# Mutating an antibody Fv against a DUF2188 domain

The target is a DUF2188 domain-containing protein from Actinomycetes.

Target sequence: MSTDAYTWSYLDADGRPTTSDALPALTFPSQGEAEAWFAEEWEEVRAAGVDAVALLRGEDVVYGPMSLQAMGE

Starting Fv, numbered sequentially along each chain: VH: EVQLVESGGSVVQPGRALRLSCAASGIALSSSNSYWVRQAPGKGLEWLGYIRSDGSGTYYADSVKGRFTISRDNSKNTLYLQMNSLRIEDTAVYYCAKFVGYSITYPSQEAVWGQGTTVTVSS VL: QSVLTQPRSVSGSPGQSVTISCTGTSSDKRIAFGISWYQQHPGKAPKFMIYDVSRRPSGVPDRFSGSKSGNTASLIISGLQAEDEADYYCSSESLGRVGVFGGGTQLTVL

Backbone model:
Amino acid sequence: MSTDAYTWSYLDADGRPTTSDALPALTFPSQGEAEAWFAEEWEEVRAAGVDAVALLRGEDVVYGPMSLQAMGE
Amino acid sequence: EVQLVESGGSVVQPGRALRLSCAASGIALSSSNSYWVRQAPGKGLEWLGYIRSDGSGTYYADSVKGRFTISRDNSKNTLYLQMNSLRIEDTAVYYCAKFVGYSITYPSQEAVWGQGTTVTVSS
Amino acid sequence: QSVLTQPRSVSGSPGQSVTISCTGTSSDKRIAFGISWYQQHPGKAPKFMIYDVSRRPSGVPDRFSGSKSGNTASLIISGLQAEDEADYYCSSESLGRVGVFGGGTQLTVL
Repeated sequence: MSTDAYTWSYLDADGRPTTSDALPALTFPSQGEAEAWFAEEWEEVRAAGVDAVALLRGEDVVYGPMSLQAMGE
Repeated sequence: EVQLVESGGSVVQPGRALRLSCAASGIALSSSNSYWVRQAPGKGLEWLGYIRSDGSGTYYADSVKGRFTISRDNSKNTLYLQMNSLRIEDTAVYYCAKFVGYSITYPSQEAVWGQGTTVTVSS
Repeated sequence: QSVLTQPRSVSGSPGQSVTISCTGTSSDKRIAFGISWYQQHPGKAPKFMIYDVSRRPSGVPDRFSGSKSGNTASLIISGLQAEDEADYYCSSESLGRVGVFGGGTQLTVL
């Protein structure tokens, strides 16, 4: 399961990984748990200056980058 | 080389069931989400649904929810679409798709699509 | 559920630039993340051209670009070539939900 641990990579507007004290470095045992957490927390993640996210499993990208700036919002 | 090959499309009567397969090679189905898309003759593309990379959930468009089921068999590296209670409006080419990502300094996406398999529902 | 509106058709001459618009009117409380663009030639599977508004997959020429302003995403094709004649679809993505395609735009190269 360690090679299947899921994390969110937080990206700035240039697509580079970014960190801040407001951004938790959480790991999740499943994609569903990672997505459930993000569904609740995405506004706080965006407020911390994150422009896009990628879902990782270990070093593999499951999907993303995916912008947190909803179209027209 | 990553390839997806759909099969199982045929001509069936309304109300019948049909199972489509998508055989993957060069990539494990568990590496990322796996998607089904369809396109009715002369119409646009429609996302049907997907299964999460780890199998932890499946999601469906309202047009097929309750009638279609996405599953996979990792030992055969094959994605399935079980279509029940078929309707004339389900007539379409059905594609499977995967997006392959990279987790280096600048994460990126690539896509792989199958060639499609044709389902015709007619009385 | 999101609705993505595209013009039915656009046209241009070889060497010119064209823009294909994709306008959202989303009222979905769950977020639609980013916009992707797909190219489809007759009888072929769609090809992934742009993701996350403006990023190109490997192998897509840089004459294809994407942008967003307000509620409208745009696919811009510069240096138009005969092979660009195809249908183009925008697509939104939604976390935990199935995304939607726009209705498609037929590009004709005259």

Every structure and binding outcome here is a computed prediction, with no affinity measurement behind it.

## 1. Heavy-chain Arg52Asp and Tyr106Asn

Heavy-chain Arg52, in CDR-H2, rests against target Gln31 and forms a salt bridge with target Glu35. Heavy-chain Tyr106, in CDR-H3, only grazes target Asp14 and Gly15. The predicted effect of the pair is unfavorable for binding, so the starting Fv remains the working design.

The model cannot place this variant reliably. Losing the salt bridge could matter, but the two mutations cannot be separated here.

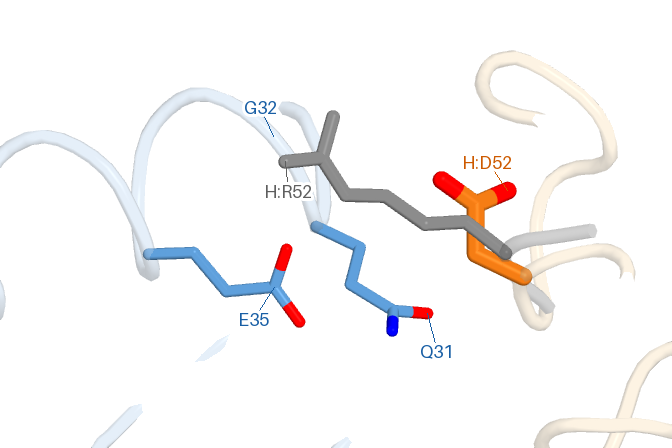
Heavy-chain Arg52Asp near target Gln31, Gly32 and Glu35, with the old side chain gray, the new one orange and target residues blue. In every panel, a dashed line is a polar contact in that particular model; the text counts only contacts that most of the models share.

## 2. Heavy-chain Pro107Leu and light-chain Ala32Tyr

Heavy-chain Pro107 (CDR-H3) lies against target Leu11, while light-chain Ala32 (CDR-L1) brushes target Ala70 and Met71. In this variant, the binder's predicted hold on the target is essentially unchanged, and neither mutation is kept.

The leucine keeps the Leu11 contact, the tyrosine settles against Met71, and light-chain Phe33 picks up target Trp42. Both larger side chains seem to fit without adding any net benefit.

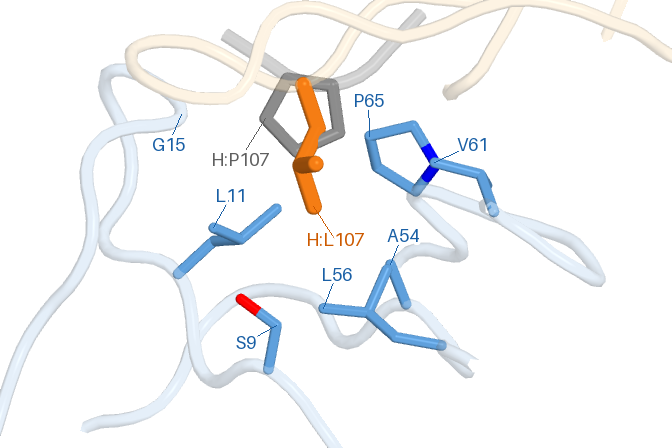
Heavy-chain Pro107Leu with target Leu11, Ala54, Val61 and Pro65.

## 3. Heavy-chain Gly101Val

Heavy-chain Gly101, in CDR-H3, makes only glancing contact with target Val61. In the model, Gly101Val appears to compromise binding, and it is set aside.

No dependable pose emerges. Valine is a reasonable partner for another valine, but it also restricts the backbone more than glycine does, which may not suit the loop in its present surroundings.

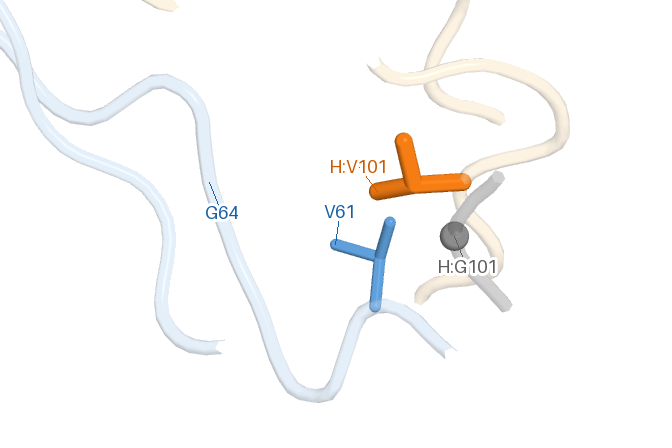
Heavy-chain Gly101Val beside target Val61 and Gly64.

## 4. Heavy-chain Gly101Arg

The same glycine at the edge of target Val61 now becomes arginine. The way I read the prediction, Gly101Arg is a loss for binding, so the working design stands.

The placement is again uncertain. A long, charged side chain is plausibly a poor match for this nonpolar spot.

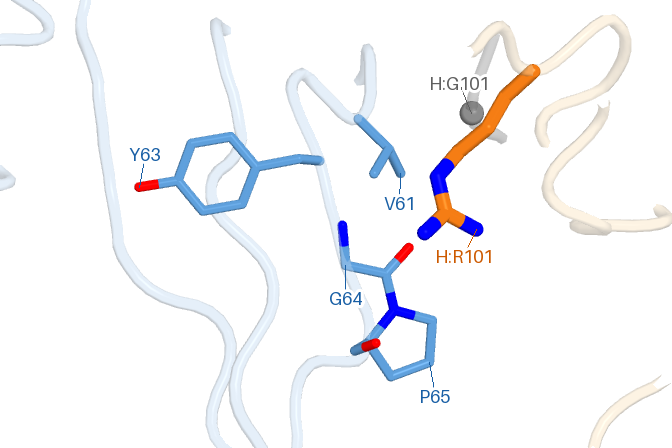
Heavy-chain Gly101Arg, overlaid on the earlier design's pose, near target Val61, Tyr63, Gly64 and Pro65.

## 5. Heavy-chain Arg52Asp and Gly101Val

This variant replaces both heavy-chain Arg52, which contacts target Gln31 and Glu35, and heavy-chain Gly101, beside target Val61. The pair is predicted to be probably tighter than the working design, and it takes over that role.

Heavy-chain Asp52 keeps the Gln31 contact without the salt bridge, and heavy-chain Val101 nestles against Val61. Light-chain framework Lys68 also gains a hydrogen bond to the backbone of target Ala70.

Valine alone was unfavorable, as was the aspartate when paired with heavy-chain Tyr106Asn, so the benefit seems to depend on context. Perhaps the shorter residue at 52 lets the Fv settle where the valine fits. Either way, the salt bridge looks dispensable.

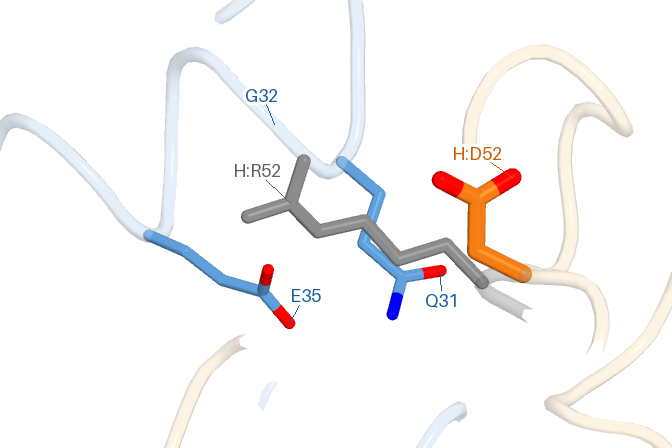
Heavy-chain Arg52Asp facing target Gln31, Gly32 and Glu35.

## 6. Light-chain Phe33Ala

Light-chain Phe33, in CDR-L1, sits against target Phe38 and Met66. The computed effect of trimming it to alanine is unfavorable for binding, and the phenylalanine stays.

The variant has no trustworthy pose. A methyl group probably cannot cover the hydrophobic surface that the ring does.

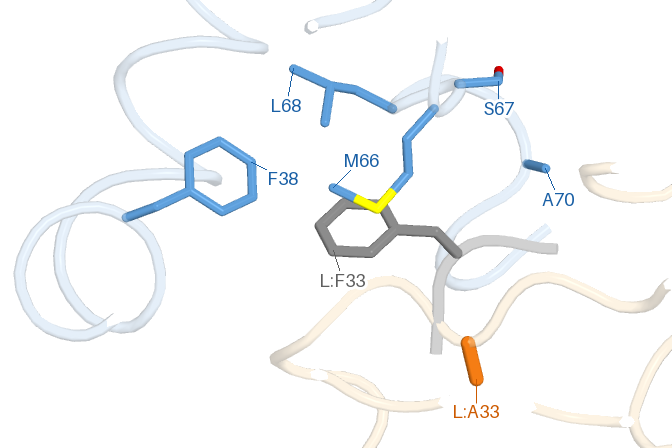
Light-chain Phe33Ala near target Phe38, Met66 and Leu68.

## 7. Light-chain Phe33Leu

Here the ring between target Phe38 and Met66 gives way to leucine. The binder's modelled hold on the target is weaker, so this mutation is also dropped.

Leucine still reaches Met66 but loses Phe38. That suggests hydrophobicity alone is not enough, and that the ring's reach or flat aromatic face matters.

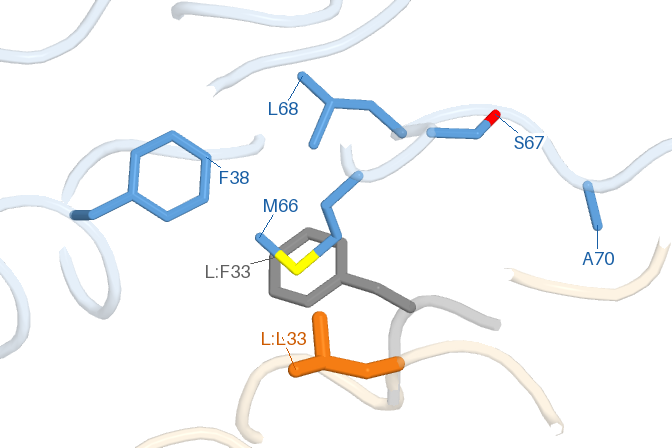
Light-chain Phe33Leu with target Phe38, Met66 and Leu68.

## 8. Light-chain Ala32Asn

Light-chain Ala32 lightly touches target Ala70 and Met71. By the prediction, Ala32Asn appears to compromise binding severely, and it is discarded.

The model finds no convincing pose. Size seems an unlikely cause, since tyrosine was tolerated in variant 2. A short polar amide may be unwelcome beside these nonpolar residues, though so light a contact hardly explains so large a drop.

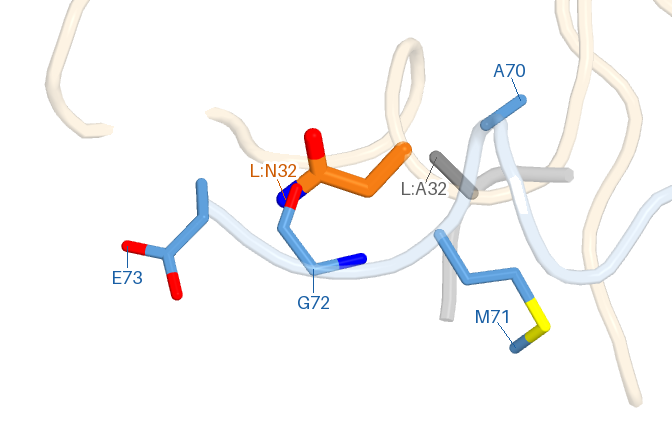
Light-chain Ala32Asn alongside target Ala70, Met71, Gly72 and Glu73.

## 9. Heavy-chain Asp54Thr

Heavy-chain Asp54, in CDR-H2, leans on target Tyr6 and hydrogen-bonds to it through its own backbone. It also bonds to the backbone of target Gln31. As I see it, Asp54Thr is a large predicted loss for binding, so the aspartate stays.

This complex cannot be modelled with confidence. Threonine is branched and lacks the carboxylate, so it probably cannot reproduce that hydrogen-bond geometry.

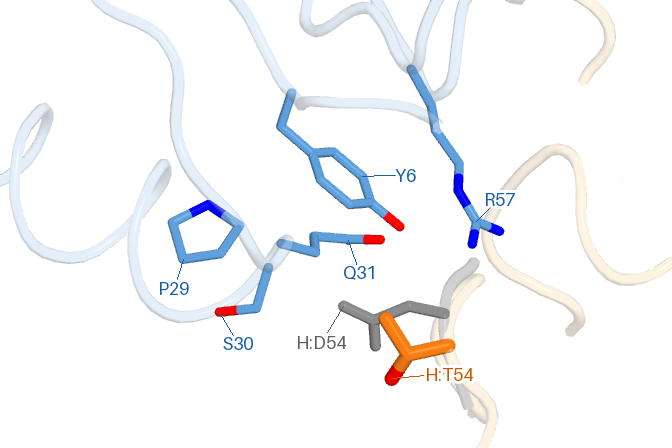
Heavy-chain Asp54Thr, superimposed on the earlier design's pose, near target Tyr6, Ser30 and Gln31.

## 10. Heavy-chain Ser32Gly

Heavy-chain Ser32, in CDR-H1, rests on target Val62. The computed verdict on Ser32Gly is that it is probably tighter than the working design, and it is carried forward.

Glycine only skims Val62, and heavy-chain Ser30 loses its backbone hydrogen bond to target Arg57. Meanwhile, heavy-chain Asp54 gains a hydrogen bond to target Tyr6. My inference is that a smaller, more flexible residue lets neighboring CDR-H2 seat better.

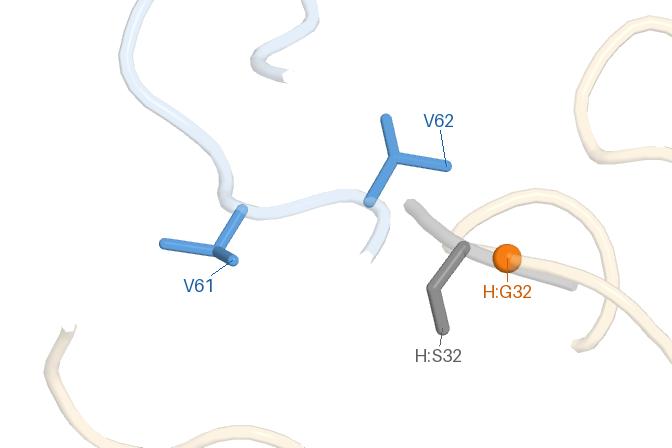
Heavy-chain Ser32Gly next to target Val61 and Val62.

## 11. Heavy-chain Gln109Arg

Heavy-chain Gln109, in CDR-H3, just reaches target Gly64. The predicted effect of Gln109Arg is strongly unfavorable for binding, and it is not adopted.

The arginine finds no lasting partner on the target. Heavy-chain Ser53 gains a backbone hydrogen bond to target Arg57, but heavy-chain Asp54 loses target Ser30 and light-chain Ile31 loses target Ala39. Changes across both chains hint that the whole Fv shifts.

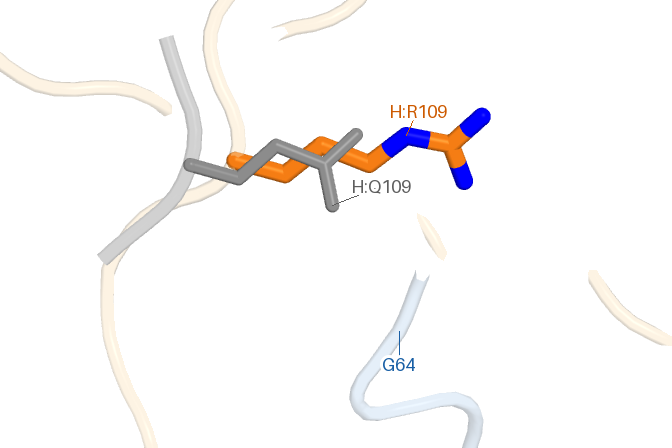
Heavy-chain Gln109Arg near target Gly64.

## 12. Heavy-chain Ile104Pro

Heavy-chain Ile104, in CDR-H3, lies across target Ala54 and Val61. With Ile104Pro, the binder's predicted hold on the target is much weaker, so isoleucine stays.

Proline retains only Val61, and light-chain Ile31 comes off target Trp42. The shorter side chain likely covers less of the hydrophobic strand surface, and its rigid ring may also reshape the loop.

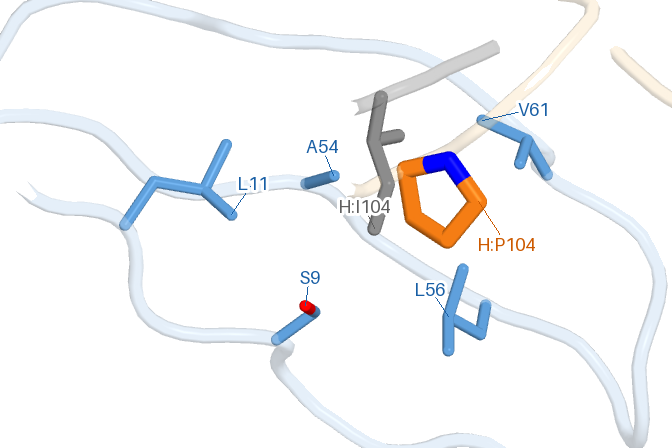
Heavy-chain Ile104Pro with target Leu11, Ala54, Leu56 and Val61.

## 13. Heavy-chain Thr105Ser and light-chain Gly34Tyr

Heavy-chain Thr105 (CDR-H3) presses on target Pro17, and light-chain Gly34 (CDR-L1) grazes target Ala70. In the model, the pair appears to compromise binding, and both mutations are left behind.

The serine merely brushes target Gly15 and Pro17, while the tyrosine makes only faint contact with target Pro65 and Met66. Light-chain Ile31 loses target Ala39. The missing methyl group, the added bulk or both could be responsible.

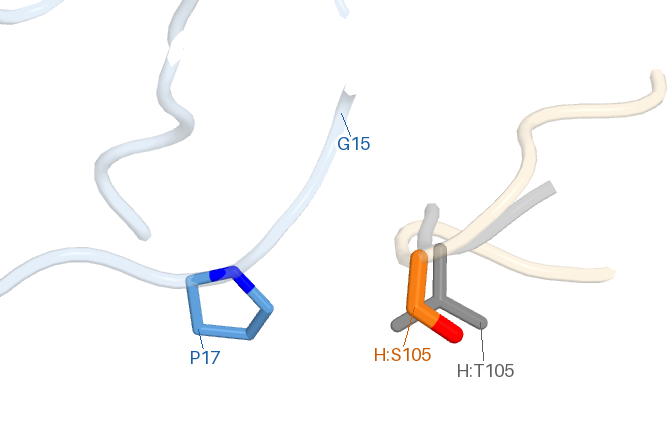
Heavy-chain Thr105Ser beside target Gly15 and Pro17.

## 14. Heavy-chain Ser31Thr

Heavy-chain Ser31, in CDR-H1, sits at the fringe of target Val61 and Val62. I read Ser31Thr as a predicted non-event for binding, so the serine remains.

Threonine makes no consistent target contact. A conservative swap at the rim presumably has little to gain or lose.

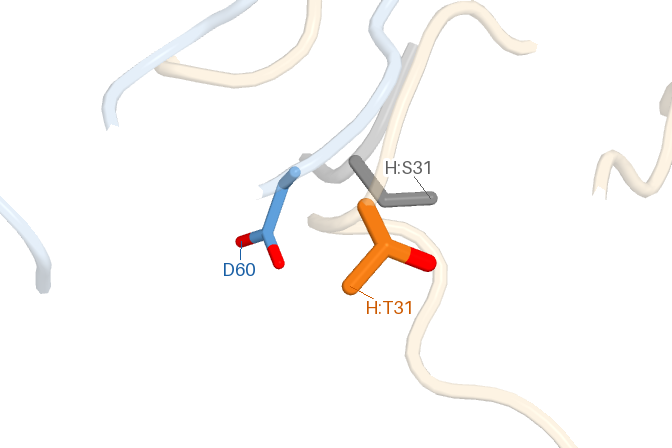
Heavy-chain Ser31Thr near target Asp60.

## 15. Heavy-chain Ser56Asn

Heavy-chain Ser56, in CDR-H2, lightly contacts target Ser30 and Gly32. The model flags Ser56Asn as probably tighter than the working design, and it is incorporated.

Asparagine only grazes Ser30, so the contacts do not explain the gain. It often suits tight turns and might steady this loop, but that is a guess.

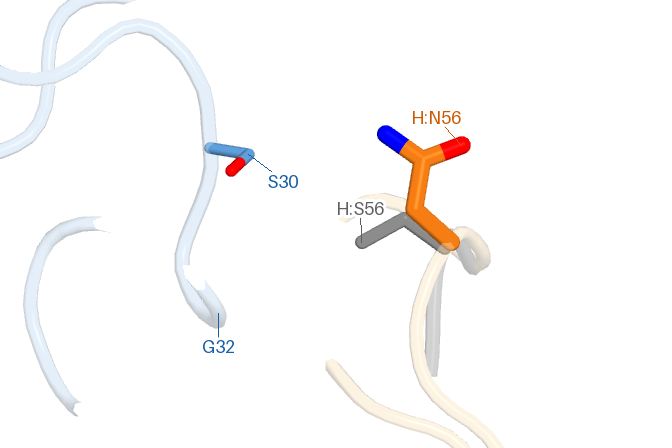
Heavy-chain Ser56Asn by target Ser30 and Gly32.

## 16. Heavy-chain Asn33Gly and light-chain Phe33Tyr

Heavy-chain Asn33 (CDR-H1) hydrogen-bonds to target Gln31, and light-chain Phe33 contacts target Phe38 and Met66. The computed effect of the pair is strongly unfavorable for binding, leaving the working design as it is.

No reliable pose is found. Glycine removes a hydrogen-bonding side chain and tyrosine brings a hydroxyl to a hydrophobic patch, so either could be at fault.

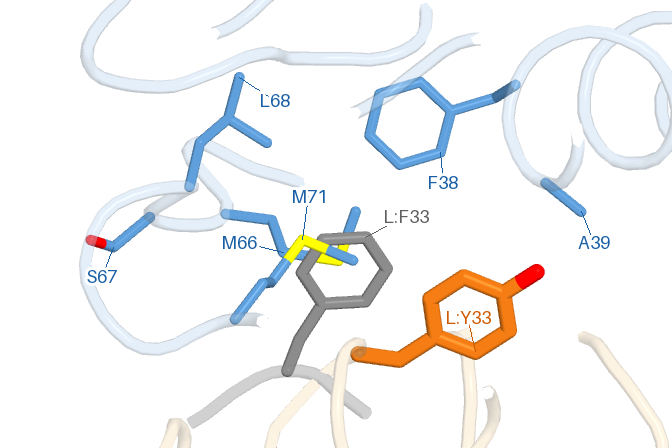
Light-chain Phe33Tyr among target Phe38, Met66, Leu68 and Met71.

## 17. Heavy-chain Pro107Leu and light-chain Ala32Tyr

This pair returns in the current background, where heavy-chain Pro107 has no persistent target contact and light-chain Ala32 skims target Met71 and Gly72. The binder's predicted hold on the target is about the same, and the pair is not kept.

The leucine contacts target Leu11, Gly64 and Pro65, and the tyrosine forms a backbone-to-backbone hydrogen bond with Met71. Light-chain Phe33 adds target Trp42 and Leu68, and light-chain Tyr51 adds target Pro65. Strain or the cost of burying polar groups may offset these extra contacts.

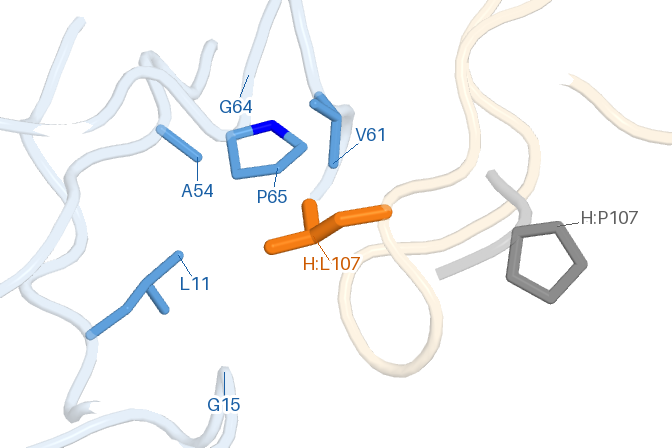
Heavy-chain Pro107Leu, with the old binder overlaid on the new pose, near target Leu11, Gly64 and Pro65.

## The resulting design

The best design overall is variant 15, carrying heavy-chain Ser32Gly, Arg52Asp, Ser56Asn and Gly101Val with the original light chain. It is predicted to bind far better than the starting Fv, although its modelled interface is only moderately confident.

Final sequence: VH: EVQLVESGGSVVQPGRALRLSCAASGIALSSGNSYWVRQAPGKGLEWLGYIDSDGNGTYYADSVKGRFTISRDNSKNTLYLQMNSLRIEDTAVYYCAKFVVYSITYPSQEAVWGQGTTVTVSS VL: QSVLTQPRSVSGSPGQSVTISCTGTSSDKRIAFGISWYQQHPGKAPKFMIYDVSRRPSGVPDRFSGSKSGNTASLIISGLQAEDEADYYCSSESLGRVGVFGGGTQLTVL

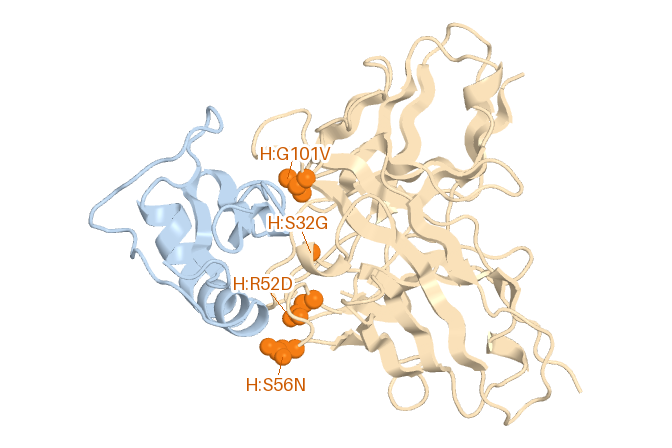
The final complex, with the target pale blue, the binder pale orange and side chains that differ from the start as orange spheres.

## What this target wants

The predictions favor short polar side chains around target Tyr6 and Gln31. Heavy-chain Asn33, Ser53 and Asp54 supply the hydrogen bonds there, with the clearest evidence for Asp54. Nearby, they prefer glycine at heavy-chain 32 and asparagine at heavy-chain 56.

On the strands around target Ala54 and Val61, they favor branched hydrophobic residues: heavy-chain Ile104, and heavy-chain Val101 when accompanied by heavy-chain Asp52.

On the light-chain side, they favor Phe33 spanning target Phe38 and Met66. Light-chain Ile31 and Leu95 also cover the target helix bearing Phe38, and light-chain Asp52 bonds to the backbone of target Ser67, though none of those three was varied.

The predictions argue against shrinking light-chain Phe33 or placing asparagine at light-chain 32. In the heavy chain, they disfavor threonine at 54, proline at 104, and arginine at 101 or 109. Extra contacts at the rim do not by themselves improve predicted binding.